# Side-chain changes in a minibinder against single-stranded DNA-binding protein

The target was a bacterial single-stranded DNA-binding protein, which coats exposed DNA during replication and repair. The site lay across several strands and their loops, where hydrophobic side chains sat among arginines and polar groups.

Target sequence: MAGINKAILIGYLGADPEIRYTGSGMAVANFRIATTENWTNKNGERETRTEWHRIVAFGKLAEICGEYLHKGKQVYVEGRIQNRTWEDKDGNKRYITEIVATTLKMLGAPPSGGEAKELTVSPDEAIPPEEDDIPF

Starting binder, 94 residues: MSELEKLLKELEESKKEIVSEMNKGDGFVYEISDSDRSEIYRLFRKLKKLVDVGDGYELMGYLSGDNEVFKLAVRMIYSEMIYLVKKRIEEEAQ

Modelled complex:
């Protein structure tokens, strides 16, 4: 193997997964998850950037996605980055970048009270994340 | 034997060969050959002349991926092609 092709993501679904079945009965699930970065810019202001990632899953994993995942669910995903091309029925070339999921775990922990409850957390108890810390 | 029945036989034999090679549990097969990929594309071209392949166009895109993506997708792609041929044979027998 000449390199590593692995994506590892923790993020939130933006919508319910789209699940479909091939004629032979194979399940295919498609969904997008958001990952968000926060930083303080040179002016001392907090900035946020959200990246959207296309996820595809097949077979049993796809059925789990369709049954258990919904908009707003937080997931851990491992997969492979695929830049795929094909010709559609009209002969047009199509291009898509996806992550082909190989492992998926549903995360039960709510986001830190940032949705509605973050305002009730004491600022004196907040510990800034360090680059080695992984929030869970 | 009809063209559909000949194609079905080719698909089943090709699937058996490729899936058998992938399922060997020795762990020392490091790559899927370009000839394996080319064989699937060849069979797909025969198939699309005979039946409406629907989602098959998009699914063929997974054959250009790395070996691990190929392994995930290849069973799905063969199963779909075989299904489409069998369905068409049944329709013509009615």
């Amino acid at each position: 193997m000449a390199g590593i092709n692995k994506a590892i993501l923790i993020g939130y679904l933006g919508a319910d997964p789209e699940i479909r079945y091939t004629g032979s009965g194979m399940a295919v699930a498609n969904f997008r998850i958001a990952t968000t970065e926060n930083w303080t810019n040179k002016n001392g202001e907090r900035e946020t950037r959200t990246e959207w990632h296309r996820i595809v899953a097949f077979g049993k994993l796809a059925e789990i996605c369709g049954e258990y995942l919904h908009k707003g669910k937080q997931v851990y995903v491992e997969g492979r980055i695929q830049n795929r091309t094909w010709e559609d029925k009209d002969g047009n070339k199509r291009y898509i970048t996806e992550i082909v999921a190989t492992t998926l775990k549903m995360l039960g922990a709510p986001p830190s009270g940032g949705e509605a409850k973050e305002l009730t957390v004491s600022p004196d108890e907040a510990i800034p994340p360090e680059e080695d810390d992984i929030p869970f | 034997m009809s063209e559909l029945e000949k194609l079905l036989k080719e698909l089943e034999e090709s699937k058996k060969e490729i899936v058998s090679e992938m399922n060997k549990g020795d762990g020392f097969v490091y790559e899927i050959s370009d000839s394996d990929r080319s064989e699937i594309y060849r069979l797909f071209r025969k198939l699309k002349k005979l039946v409406d392949v629907g989602d098959g166009y998009e699914l063929m895109g997974y054959l250009s991926g790395d070996n691990e993506v190929f392994k995930l997708a290849v069973r799905m792609i063969y199963s779909e092609m075989i299904y489409l041929v069998k369905k068409r044979i049944e329709e013509e027998a009615q």

Nothing was tested in the laboratory, and all structures and effects on binding were computed.

## Y62D

The Y62D mutant's predicted grip on the target was looser than that of the starting design. Tyr62, in binder helix 3, had packed against target Val56, Phe58 and Arg84 and hydrogen-bonded to Arg84 and Glu98. The mutant could not be placed reliably, but a short, charged aspartate probably suited this partly hydrophobic patch poorly.

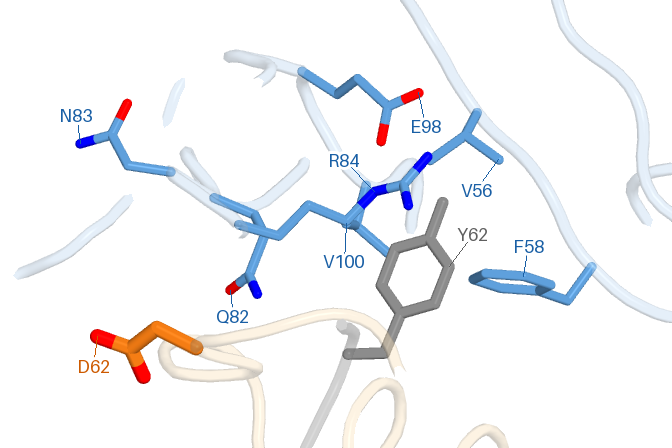
Y62D overlaid on the earlier pose, with the old side chain gray, the new one orange, and target residues including Val56, Phe58 and Arg84 blue. Here and below, any dashes link polar atoms that lie close in one sampled model; the text follows the consensus of the predictions, so the two can differ.

## Y57G, L59F, Y62D and L72D

Together, Y57G, L59F, Y62D and L72D rendered the binder less potent in predicted binding. Binder Tyr57 had rested on target Asp88 and Lys89, whereas both leucines had only grazed the target. No dependable pose emerged, and since Y62D was unfavorable alone, little could be learned about its companions.

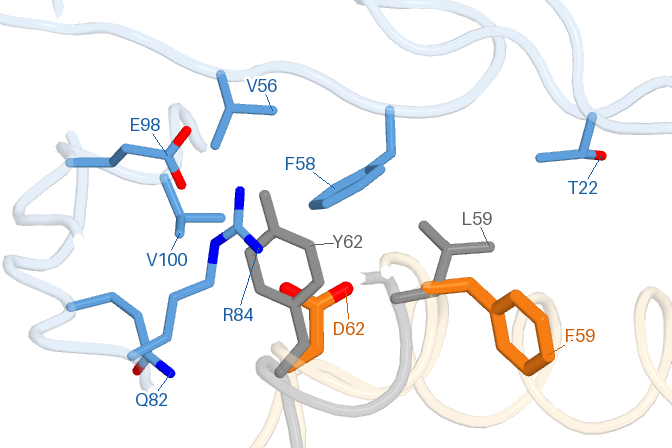
Y62D and L59F on the earlier pose, with target Thr22, Phe58 and Arg84.

## S20E, R45K, E58Y and D66P

The mutant carrying S20E, R45K, E58Y and D66P seemed, by prediction, to bind less strongly than the starting design. Binder Glu58 had formed salt bridges with target Arg20 and Arg84, and binder Asp66 with target Arg80; the other changed positions had no steady contact. Losing acids beside arginines may have mattered, although the new arrangement was uncertain.

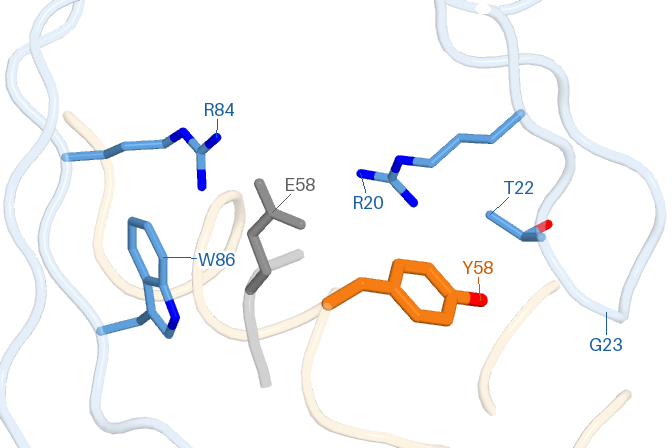
E58Y on the earlier pose, with target Arg20, Arg84 and Trp86.

## G61W

With G61W, the modelled interaction lost strength against the starting design. Gly61, in binder helix 3, had made a backbone hydrogen bond to target Gln82. The mutant had no trustworthy placement, perhaps because tryptophan needed more room than this close approach allowed.

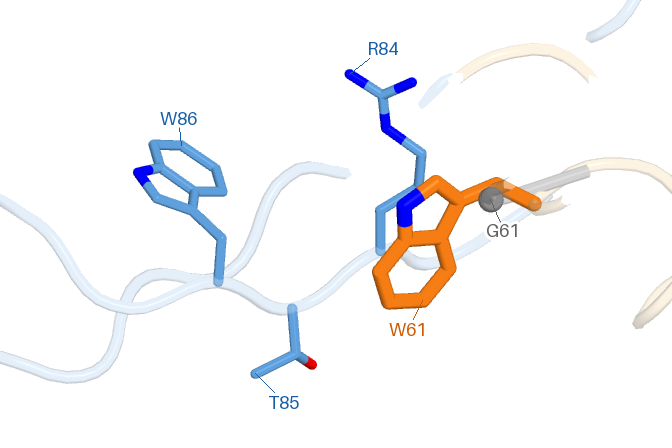
G61W with target Arg84, Thr85 and Trp86.

## E58L, Y62I, S64T and S79A

The computed result of E58L, Y62I, S64T and S79A was a loss in affinity. The changes removed the charge of binder Glu58 and the ring of binder Tyr62, both of which had engaged target Arg84. The serines had made only glancing contact. Without a reliable pose, the causes remained unresolved.

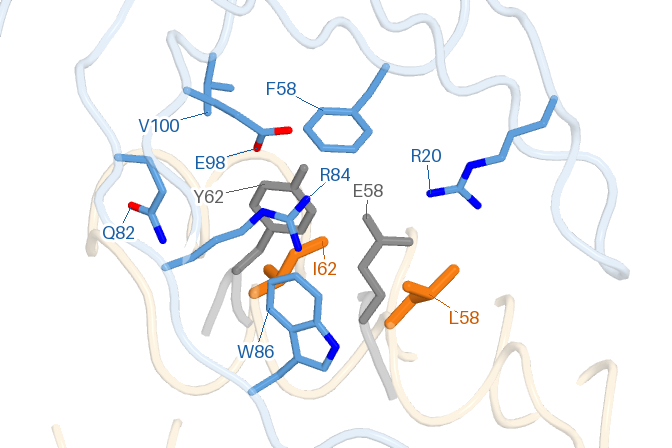
E58L and Y62I on the earlier pose, with target Arg20, Phe58 and Arg84.

## E80H

E80H loosened the binder's predicted grip. Glu80, in binder helix 4, had hydrogen-bonded to target Thr22 and Ser24 and to the backbone of Gly23 and Ser24. A carboxylate can accept several hydrogen bonds at once, which histidine probably could not reproduce, though its own contacts were undetermined.

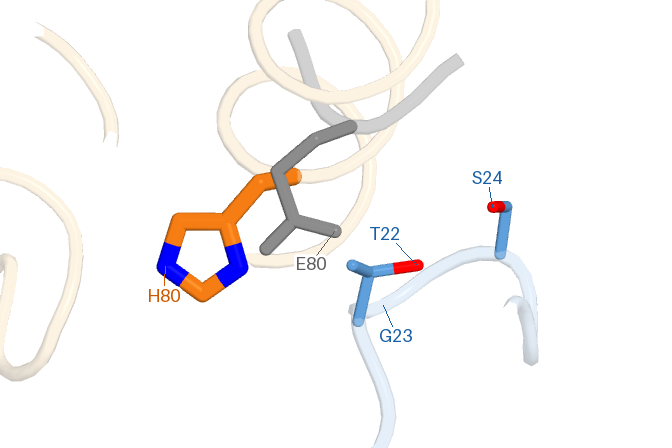
E80H with target Thr22, Gly23 and Ser24.

## G65L

G65L made the binder less potent at binding the target, according to the prediction. Gly65 sat in a binder loop and just brushed target Gln82, a contact too slight to explain the result. The mutant's pose was unsettled; the loop may have needed glycine's small size or backbone freedom.

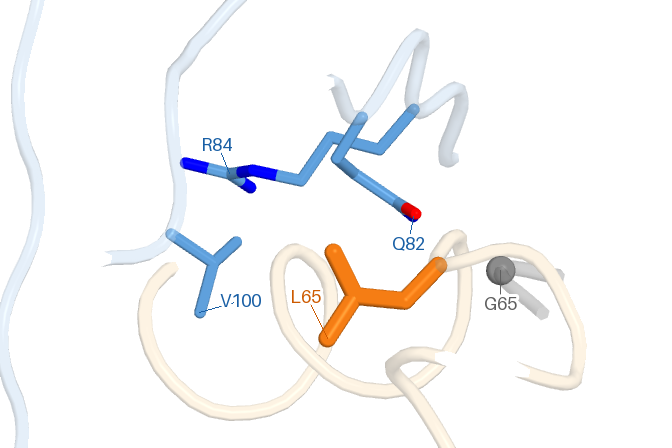
G65L on the earlier pose, with target Gln82, Arg84 and Val100.

## Y57F, Y62Q, D66G and E68L

With Y57F, Y62Q, D66G and E68L, modelled binding appeared weaker, and the starting sequence remained the best design so far. Binder Tyr57 had lain against target Asp88 and Lys89, and binder Asp66 and Glu68 against target Arg80. Removing those acids or the ring at binder position 62 could have contributed, but no clear pose showed how.

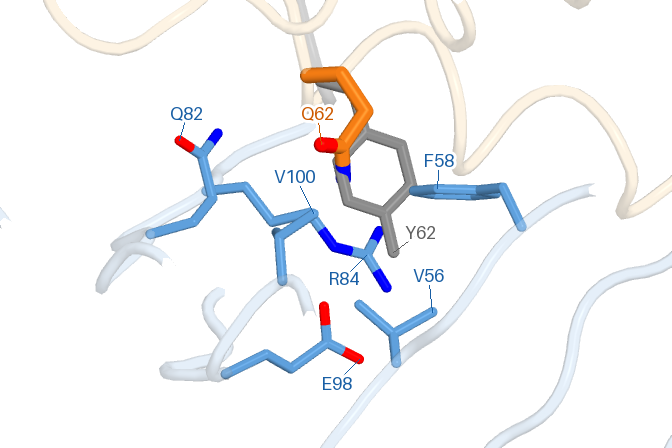
Y62Q on the earlier pose, with target Val56, Phe58 and Arg84.

## F70D

The predicted interaction gained strength with F70D, and this mutant became the best design so far. Phe70, in binder strand 2, had made no steady contact, whereas aspartate formed a salt bridge with target Arg80, a plausible source of the gain.

The binder also shifted. Its Phe28 met target Thr102, its Val29 met target Arg80, and its Ser64 hydrogen-bonded to the backbone of target Thr85. In exchange, it gave up the packing of Glu58 on target Arg84 and of Tyr62 on target Val56, along with the bond from Gly61 to target Gln82.

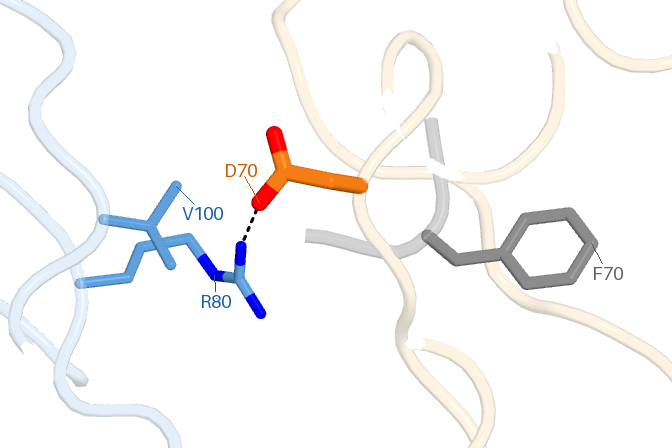
F70D with target Arg80 and Val100.

## F28Y, Y62F and S79D

F28Y, Y62F and S79D brought a large gain in computed affinity, and all were carried forward. Binder Phe62 kept the tyrosine's contacts with target Phe58, Arg84 and Gln82 and also reached Val56, so shedding the hydroxyl may have helped the ring settle. Binder Tyr28 still lay on target Thr102, and binder Asp79 only skimmed target Ser24. Elsewhere, binder Asp70 and Ala73 gained packing against target Val100 and Phe58, respectively. No change could be credited alone.

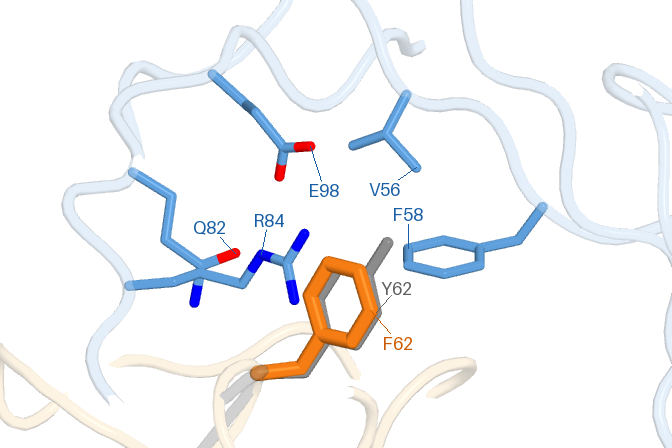
Y62F, with the old binder laid onto the new pose, beside target Val56, Phe58 and Arg84.

## N23V, G61Q and F62D

After N23V, G61Q and F62D, the predicted grip was far looser than that of the best design so far. Binder Asn23 had no steady contact, but the other changes echoed earlier ones, adding bulk at Gly61 and putting charge where Phe62 had covered target Val56 and Phe58. Either might explain why no convincing pose was found.

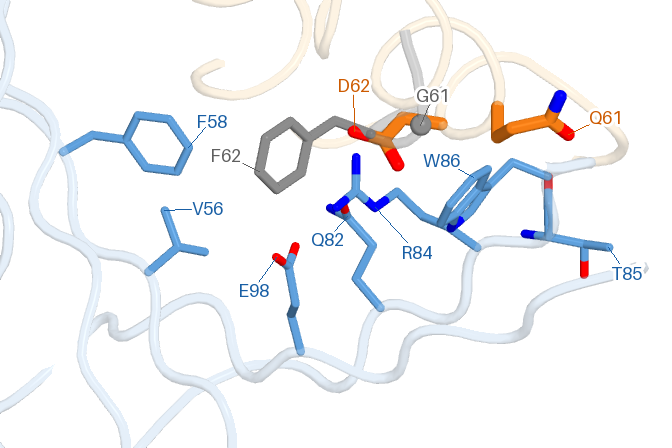
F62D and G61Q with target Val56, Phe58, Arg84 and Trp86.

## K71I, M76I and D79L

K71I, M76I and D79L rendered the binder far less potent in modelled binding. In binder helix 4, Met76 had stretched across target Thr22, Met26 and Phe58, while Lys71 and Asp79 had little or no contact. Branched isoleucine might have fitted less well than flexible methionine, but the pose was uncertain and the change was not isolated.

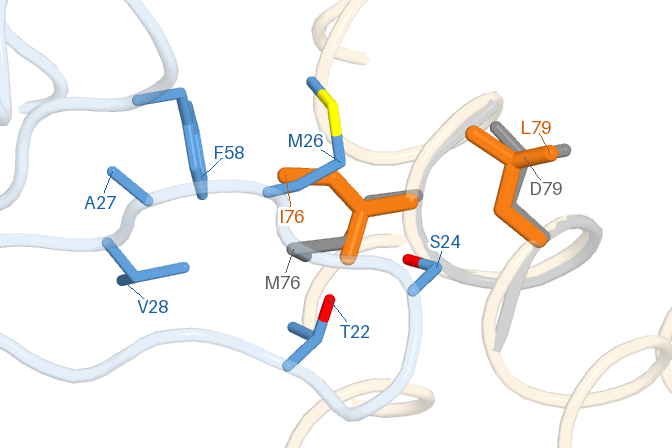
M76I and D79L with target Thr22, Ser24, Met26 and Phe58.

## V19D, Y57W and D79S

The V19D, Y57W and D79S mutant seemed in the prediction to bind far less strongly than the best design so far. Of these binder residues, only Tyr57 had packed against the target, at Asp88 and Lys89. A larger ring there, or a charge disturbing binder helix 1, could have been responsible; no reliable new contacts settled the matter.

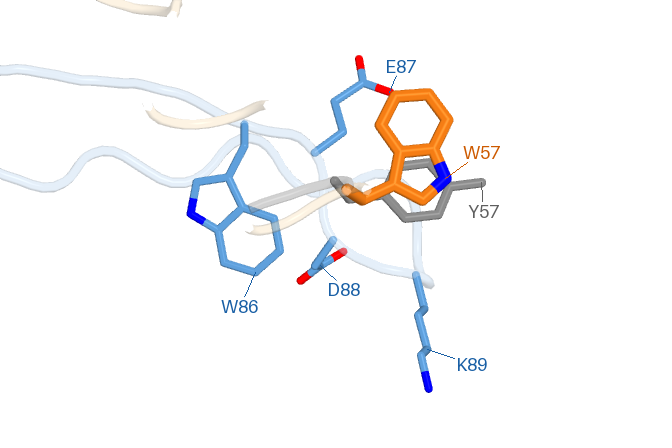
Y57W with target Trp86, Glu87, Asp88 and Lys89.

## Y57I, F62Y, D70E and Y83N

With Y57I, F62Y, D70E and Y83N, the computed interaction lost much of its strength. The binder regained the hydroxyl at position 62, lengthened the acid beside target Phe58 and Val100, and lost rings that had rested on target Asp88 and Lys89 and on Gly23 and Ser24. The resulting complex was too uncertain to apportion the loss.

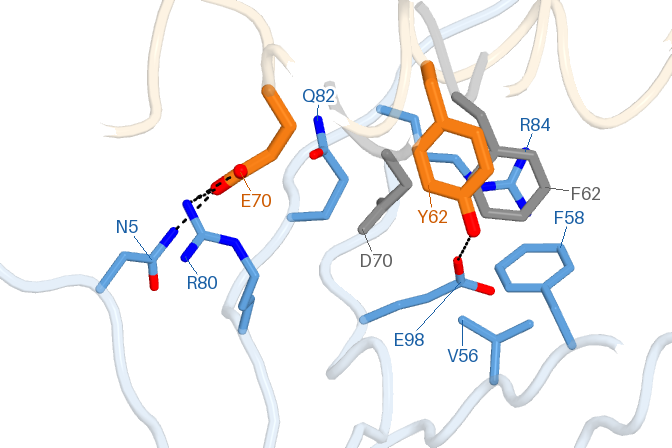
F62Y and D70E with target Val56, Phe58, Arg80 and Arg84.

## G56L, Y57R, E58S and R88K

For G56L, Y57R, E58S and R88K, the prediction was a large gain in affinity, making this the best design so far. Binder Arg57 preserved the packing on target Asp88 and Lys89, and its positive charge may have suited the aspartate. Binder Ser58 lacked glutamate's salt bridges but kept the backbone hydrogen bond to target Arg84 and the contact with Trp86. Those salt bridges were thus dispensable in this setting.

Binder Leu56 and Lys88 made no steady contact. Binder helix 3 now also met the target's C-terminal end, with Asp55 against target Pro135 and Phe136 and Leu59 against Phe136, although binder Phe62 lost its backbone bond to target Gln82. Which change drove the gain was unknown.

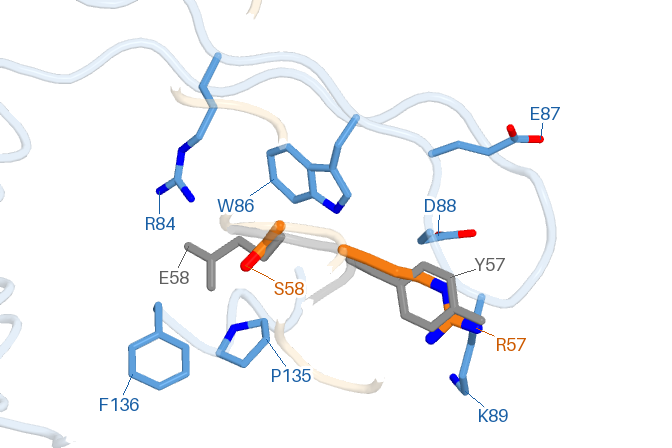
E58S and Y57R with target Arg84, Trp86, Asp88, Lys89 and Phe136.

## L72Y

The L72Y mutant's modelled grip was far looser than before. Leu72, in binder helix 4, had packed against target Phe58, whereas tyrosine merely grazed target Gly59. Binder Ala73 also lost contact with Phe58, and binder Ser64 lost its backbone bond to target Gln82. The larger ring probably did not fit and disturbed the surrounding interface.

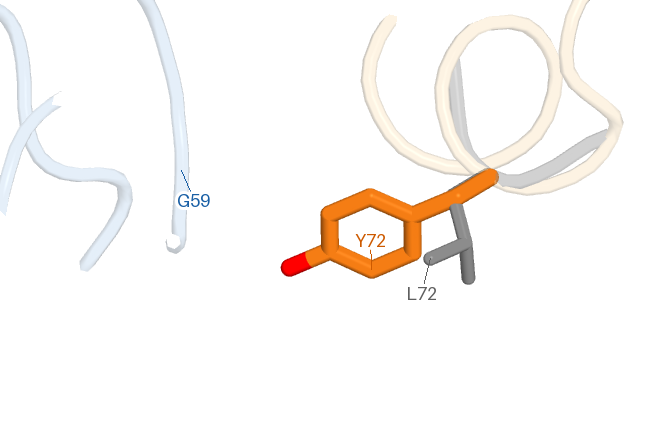
L72Y, with the old binder laid onto the new pose, beside target Gly59.

## D70M, L72I and M76L

D70M, L72I and M76L left the binder less potent in predicted binding. Binder Ile72 and Leu76 kept their predecessors' contacts, but Met70 lost the salt bridge to target Arg80 and the packing on Phe58 and Val100. Binder Asp66 and Glu68 engaged Arg80 instead, while binder Tyr28, Val29 and Ser64 lost contacts that had appeared with F70D. This suggested position 70 as the cause without proving it.

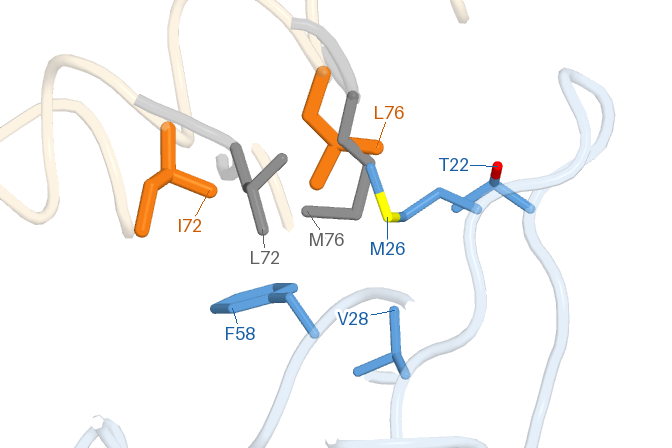
M76L and L72I with target Thr22, Met26, Val28 and Phe58.

## L59P, S64V, L72A and Y83L

The mutant with L59P, S64V, L72A and Y83L appeared, as modelled, to bind far less strongly than the best design so far. Valine lacked the hydroxyl of binder Ser64, which had hydrogen-bonded to target Thr85, and proline may have distorted binder helix 3 near target Phe136. The other changes shrank side chains that had touched target Phe58, Gly23 and Ser24. No firm pose distinguished these possibilities.

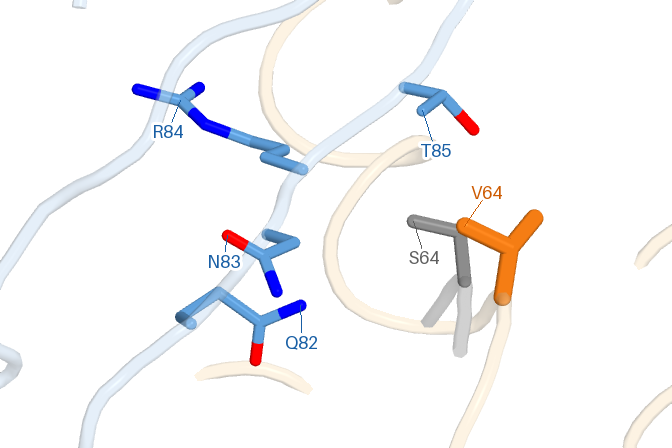
S64V on the earlier pose, with target Gln82, Asn83, Arg84 and Thr85.

## Y28F, E68A and E80R

With Y28F, E68A and E80R, the predicted interaction weakened greatly against the best design so far. Binder Tyr28 had touched target Thr102, and binder Glu68 had made a backbone bond to target Arg80. Arginine, a hydrogen-bond donor, was probably a poor substitute for binder Glu80 at target Gly23 and Ser24, though the changes came together and their placement was unreliable.

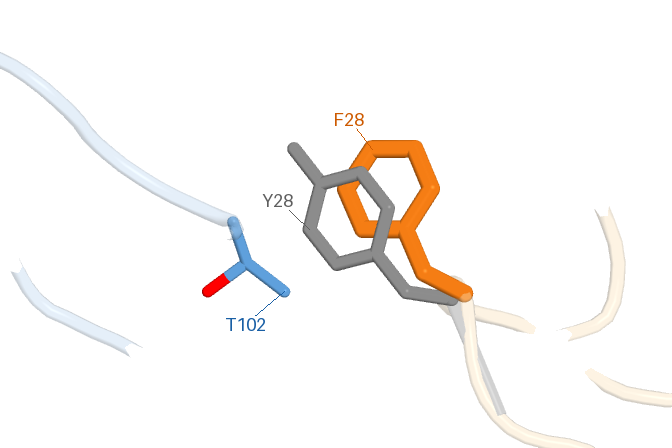
Y28F on the earlier pose, with target Thr102.

## The final design and what the target favored

The best design overall combined F28Y, G56L, Y57R, E58S, Y62F, F70D, S79D and R88K. It had a confidently modelled interface and was predicted to bind far better than the start.

Final sequence: MSELEKLLKELEESKKEIVSEMNKGDGYVYEISDSDRSEIYRLFRKLKKLVDVGDLRSLMGFLSGDNEVDKLAVRMIYDEMIYLVKKKIEEEAQ

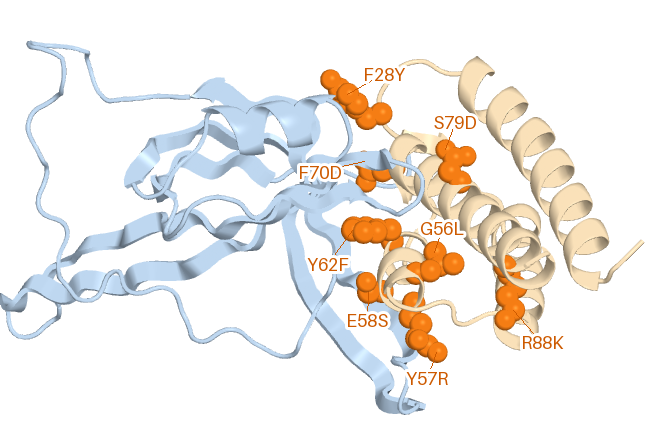
The whole final complex, with the target pale blue, the binder pale orange and side chains that differ from the start as orange spheres.

The predictions favored a hydrophobic center around target Phe58, supplied by binder Phe62, Leu72, Ala73 and Met76. Around it they favored matched polar groups on the binder: Asp70 for target Arg80, Glu80 for target Gly23 and Ser24, and Ser64 for target Thr85. Binder Arg57 and Ser58 suited the stretch from target Arg84 to Lys89, although their support, like that for phenylalanine over tyrosine at position 62, came only from combined changes.

The clearest things to avoid in the binder, on these predictions, were aspartate at position 62, bulky replacements for Gly61 or Gly65, tyrosine at position 72, and histidine or arginine in place of Glu80.